# Editing a minibinder against a glutathione transferase

The surface covered by the binder, on a glutathione transferase from Gammaproteobacteria, was made largely of loops, with neighboring stretches of strand and helix. It mixed acidic and polar side chains with aromatic and aliphatic ones.

Target sequence: MKLYYFDIAPNPTRVMCYIREKGIDIDTVNVSLIEGEQRSPEHLARNPAGELPVLELVEGHYLSESLSIMEYLEELYPRPVMIGATPMARAHTRSFERQVDLGVLLPVARIVHATRSPLGLPACPQVAEQEQSRLPAVLQRVDERIGAGPFAMGAAPTIVDCTLFAGLQFGEFFDFDAFRRYANISRWYDSFRERHQQ

Starting minibinder, 85 residues: SEAASQLRLLKQIKRAAKKAKKSLADHHDHSHHDHDHDHHDDEKARRQIEAAVRVLKKMKKQSKASGLFSDEELDFIDEVLDALE

Helix 1 of the binder ran past target residues Y5 to I8 and N30 to E35, while helix 2 faced the target's loop around G120 and its F173 to D175 segment. All structures and binding outcomes here were computed, and none was measured. In each round, a script edited the binder, and the variant was compared with the parent, the best design up to that point.

## Round 1: R54->K

R54->K was strongly disfavored by the calculation. The binder's R54, in helix 2, had only grazed target R116 and D175, and the variant had no reliable pose. Lysine keeps the charge but lacks arginine's broad hydrogen-bonding group. That may have mattered, though such faint contacts did not explain so large a loss.

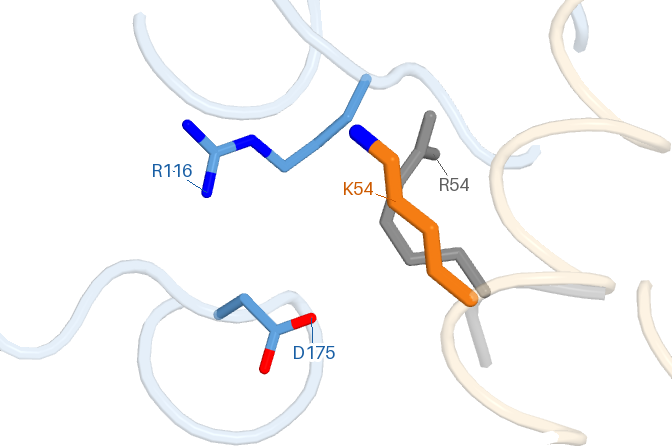
R54->K overlaid on the parent's pose near target R116 and D175, with the old side chain gray, the new one orange and target residues blue. The close-ups each come from a single predicted structure, whose polar contacts are dashed; the text goes by what most predictions agree on, which may be fewer bonds.

## Round 2: S5->M, Q12->T and D26->E

Together, S5->M, Q12->T and D26->E lowered predicted affinity. In helix 1, S5 had hydrogen-bonded to target D7, Q12 had hydrogen-bonded to target N30 and rested against S32, and D26 had made no lasting contact. The variant could not be placed with confidence. Losing either hydrogen bond was a plausible cause, but the edits could not be separated.

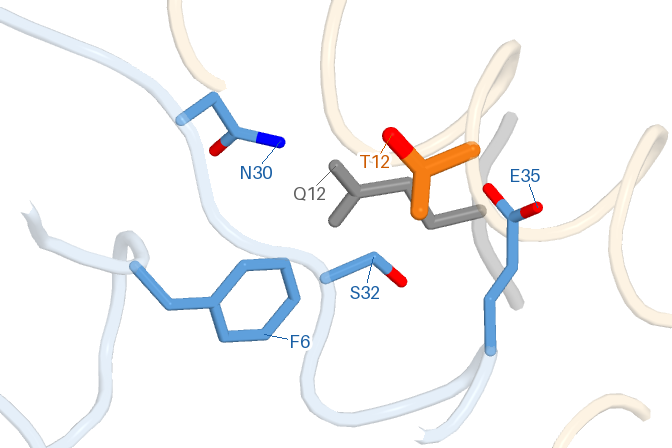
Q12->T with target F6, N30, S32 and E35.

## Round 3: Q6->V

Q6->V was predicted to be damaging. The binder's Q6 had lain at the fringe of target I8 and F173, and valine left the pose uncertain. Those light contacts explained little, although a side chain branched near the backbone may have suited helix 1 less well.

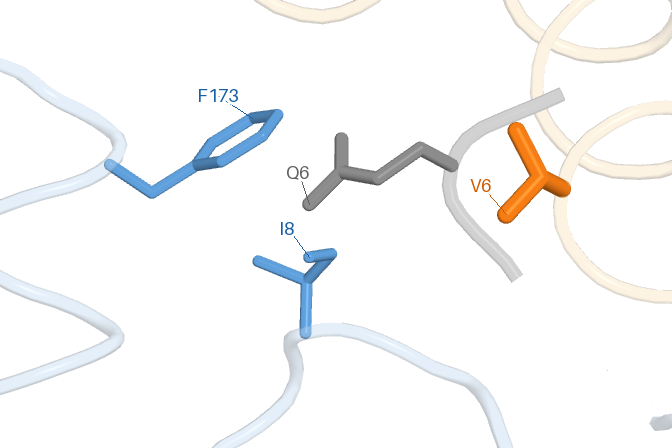
Q6->V beside target I8 and F173.

## Round 4: Q12->N

Predicted affinity was lower with Q12->N, and no dependable pose emerged. Asparagine keeps glutamine's amide but is one carbon shorter, so it may have failed to reach target N30 and S32.

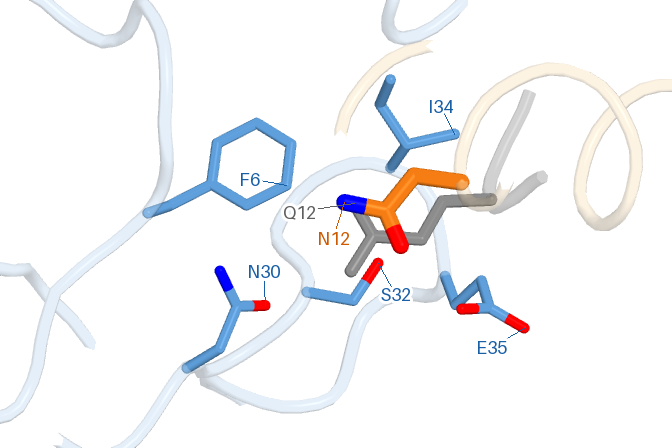
Q12->N overlaid on the parent's pose near target N30, S32 and E35.

## Round 5: R8->K

The calculation heavily disfavored R8->K. From helix 1, R8 had formed a salt bridge with target D7, hydrogen-bonded to Y5 and leaned on N30. With lysine, the binding mode was unresolved. Positive charge alone was apparently insufficient, perhaps because arginine's flat guanidinium group can serve several partners at once.

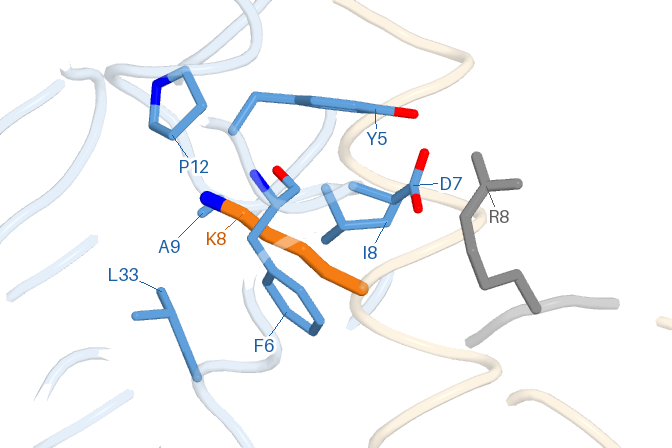
R8->K superimposed on the parent's pose near target Y5, F6 and D7.

## Round 6: R15->D

R15->D reduced predicted affinity. The binder's R15, in helix 1, had lain against target E35 in a salt bridge. The variant had no trustworthy pose, but aspartate would probably have turned that attraction into repulsion.

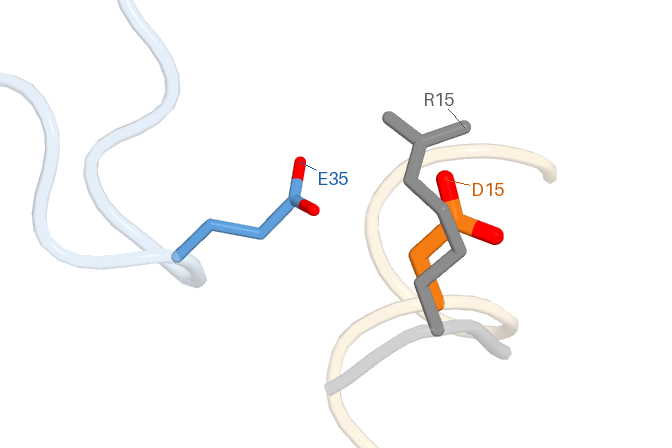
R15->D overlaid on the parent's pose beside target E35.

## Round 7: A51->R

A51->R was predicted to be severely damaging. The small A51 of helix 2 had just brushed target S117 and P118, and the model could not settle on a pose with arginine there. The likely problem was too little room beside this loop for a long, charged side chain.

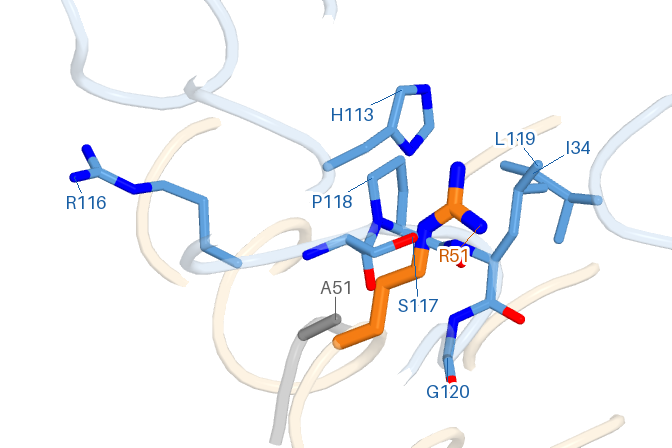
A51->R superimposed on the parent's pose near target R116, S117, P118 and L119.

## Round 8: Q12->T

On its own, Q12->T gave much lower predicted affinity and an uncertain pose. Like asparagine, threonine was probably too short to reproduce glutamine's contacts with target N30 and S32. This edit could therefore have accounted for the loss in round 2, though why that combination fared less badly was unclear.

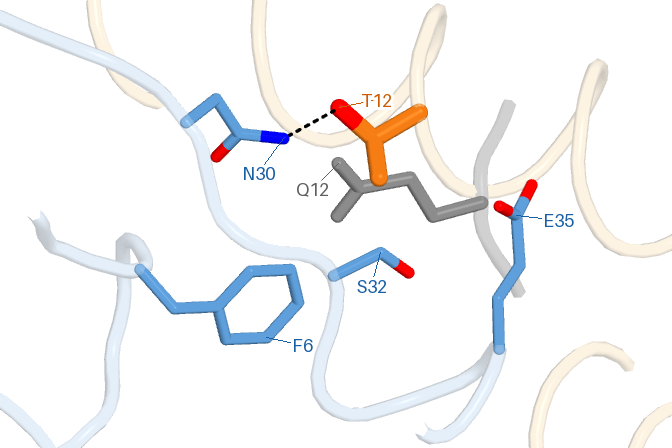
Q12->T with target F6, N30, S32 and E35.

## Round 9: Q6->E, V55->P and Q62->L

The combination of Q6->E, V55->P and Q62->L was strongly disfavored by the calculation. Q6 had skimmed target I8 and F173, V55 had packed against target F173 and F174, and Q62 had lacked a stable partner. No convincing pose remained. Proline inside helix 2 was a natural suspect, since it breaks backbone hydrogen bonding, but it was not tested alone.

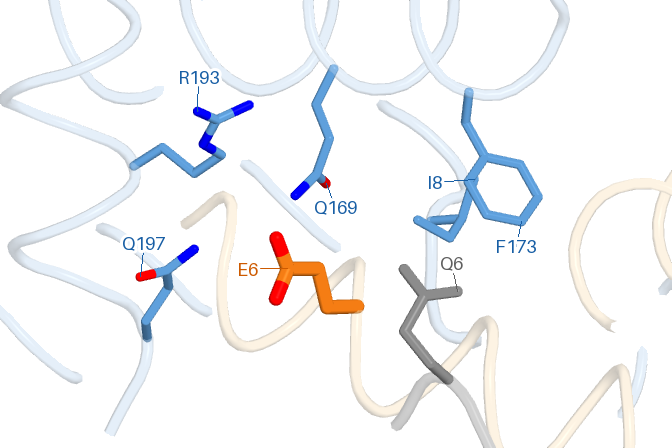
Q6->E overlaid on the parent's pose near target I8, F173 and Q197.

## Round 10: S1->Y, Q6->W and R8->H

Predicted affinity fell with S1->Y, Q6->W and R8->H. S1, at the binder's tip, had scarcely met target Q197 and Q198, and Q6 had been similarly peripheral. The variant's placement was unreliable. Histidine, shorter and mostly neutral, probably could not replace R8 at target Y5 and D7, though the bulky new aromatics might also have contributed.

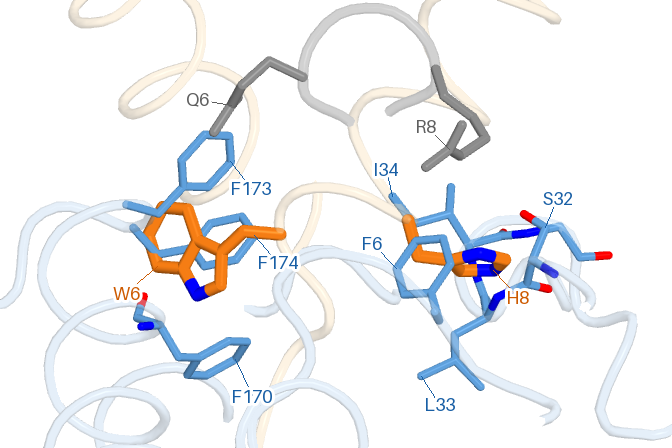
Q6->W and R8->H superimposed on the parent's pose, with target F6, I34, F173 and F174.

## Round 11: E2->R

E2->R was favored by the calculation and became the parent. Near the start of helix 1, glutamate had hydrogen-bonded to target Q197 and packed against it, whereas arginine kept only the packing. The binder's L9 also lost contact with target F173. These changes did not explain the gain, although positive charge may have suited the acidic D7 region of the target.

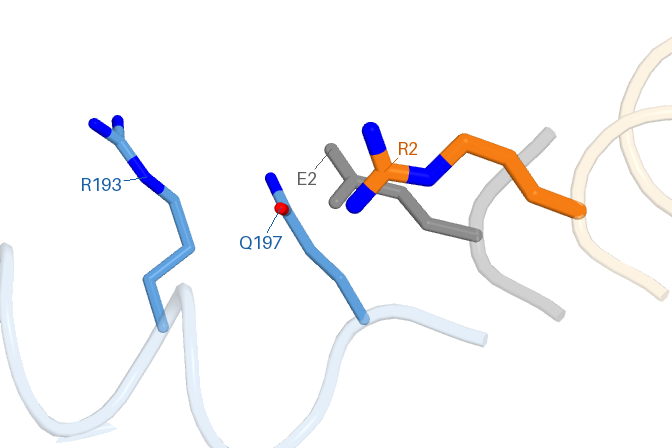
E2->R beside target R193 and Q197.

## Round 12: K58->L

K58->L was predicted to be advantageous and was carried forward. In helix 2, lysine had rested on target F173 and formed a salt bridge with D175. Leucine instead packed against target F174 and D175.

The contacts of its neighbors shifted too. The binder's R54 and Q62 gained hydrogen bonds to the backbone of target S117 and F173, respectively, and V55 exchanged target F173 for P118. Meanwhile, binder R2 lost target Q197, and binder R47 lost target L121. Nonpolar packing and a reseated helix 2 apparently outweighed the salt bridge.

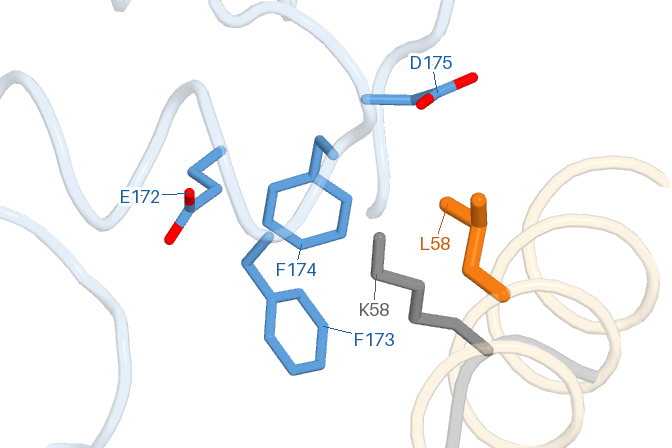
K58->L with target E172, F173, F174 and D175.

## Round 13: K19->H

K19->H was predicted to be tolerated, with no clear change, so the parent stayed. Neither side chain at this helix 1 position engaged the target consistently. A hydrogen bond from binder S5 to target D7 reappeared without evident benefit.

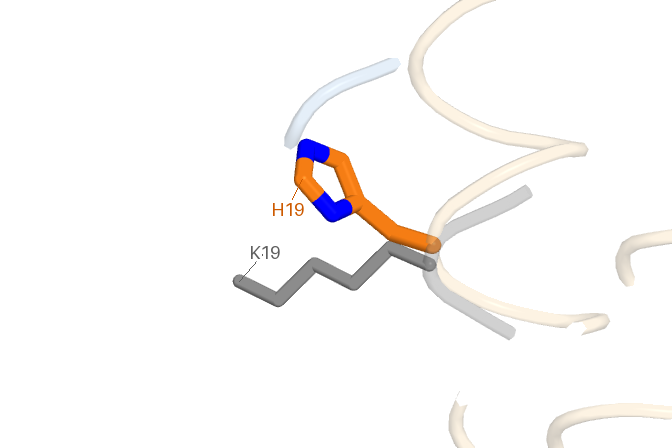
K19->H, with no target residue close enough to be drawn.

## Round 14: A16->T

The calculation disfavored A16->T, and it was dropped. Alanine in helix 1 had fitted against target I34 and E35, which threonine hardly touched. Binder R15 also lost its packing on target E35. New contacts from binder Q12 to target S32 and I34, and from binder S5 to target D7, did not compensate. The branched side chain may have disturbed a close fit.

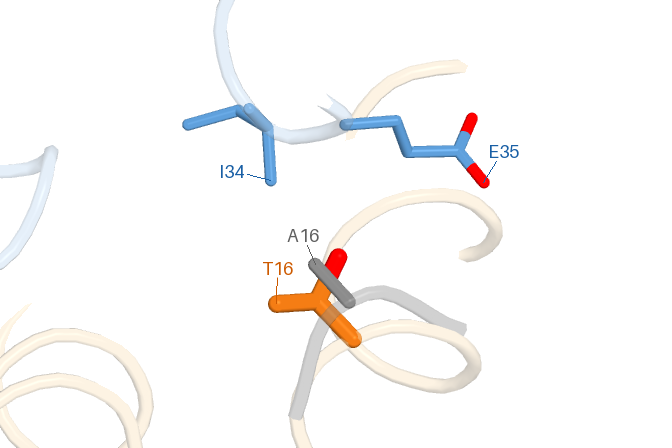
A16->T beside target I34 and E35.

## Round 15: S5->R, H35->G and D36->H

Predicted affinity was higher with S5->R, H35->G and D36->H, and all three passed into the new parent. Serine had only grazed target D7 in the preceding parent, whereas arginine packed against it and formed a salt bridge. Binder R2 also gained contact with target Q198. Positions 35 and 36, in the binder's loop, had no persistent target contact before or after. The salt bridge was the most direct explanation, but no variant isolated it.

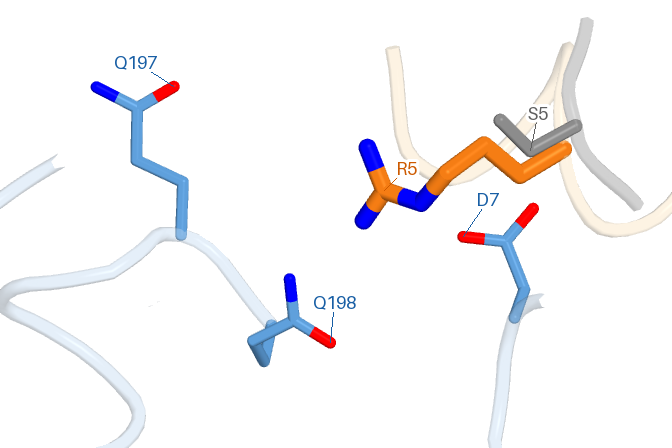
S5->R with target D7, Q197 and Q198.

## Round 16: V55->L

V55->L lowered predicted affinity and was not kept. Valine had packed against target P118 and F174, while leucine contacted F173 and F174. Binder M59 lost target F173, binder L58 lost target D175, and binder R2 lost target Q198. The longer side chain may have displaced its neighbors from their own partners.

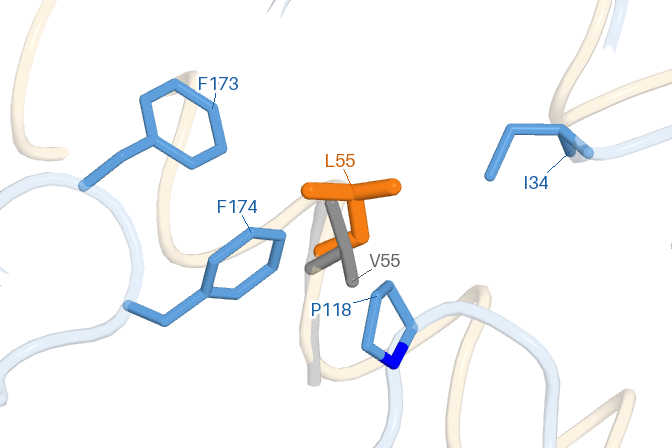
V55->L among target I34, P118, F173 and F174.

## Round 17: K19->H

Tried on the newer parent, K19->H left predicted affinity essentially unchanged and was not adopted. The position again made no sustained contact with the target, which probably explained its tolerance.

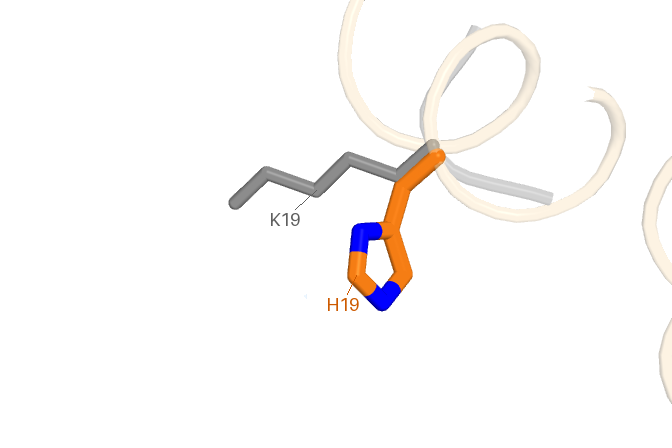
K19->H, with no target residue near enough to show.

## The final design

The best design came from round 15 and carried E2->R, S5->R, H35->G, D36->H and K58->L. The calculation strongly favored it over the start and modelled its interface with confidence.

Final sequence: SRAARQLRLLKQIKRAAKKAKKSLADHHDHSHHDGHHDHHDDEKARRQIEAAVRVLKLMKKQSKASGLFSDEELDFIDEVLDALE

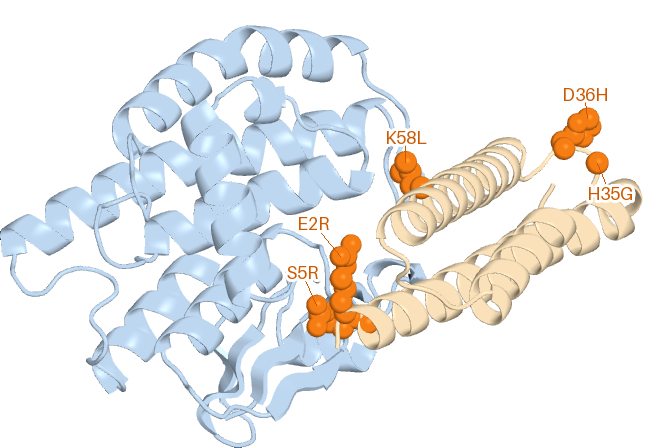
The final complex, with the target pale blue, the binder pale orange and side chains that differ from the start as orange spheres.

## What this target wants from a binder

Along helix 1, the predictions favored long polar side chains: binder R8 at target Y5 and D7, Q12 at target N30, and R15 at target E35. They also favored R2, which ended beside target Q198, and a set of edits that placed R5 against target D7. Binder L9 covered target F6 and F173, while the small A16 fitted against target I34 and E35.

Along helix 2, they favored compact nonpolar residues: binder A51 and V55 against target P118, and V55 and L58 against target F174, with M59 covering target F173. Around these, binder R47, R54 and Q62 hydrogen-bonded to the target backbone at G120, S117 and F173, respectively.

The predictions argued against lysine at binder positions 8 and 54, shorter side chains at 12, an acid at 15, valine at 6, and added bulk at 16, 51 or 55. Even chemically similar replacements were often disfavored, suggesting that reach and shape mattered alongside charge.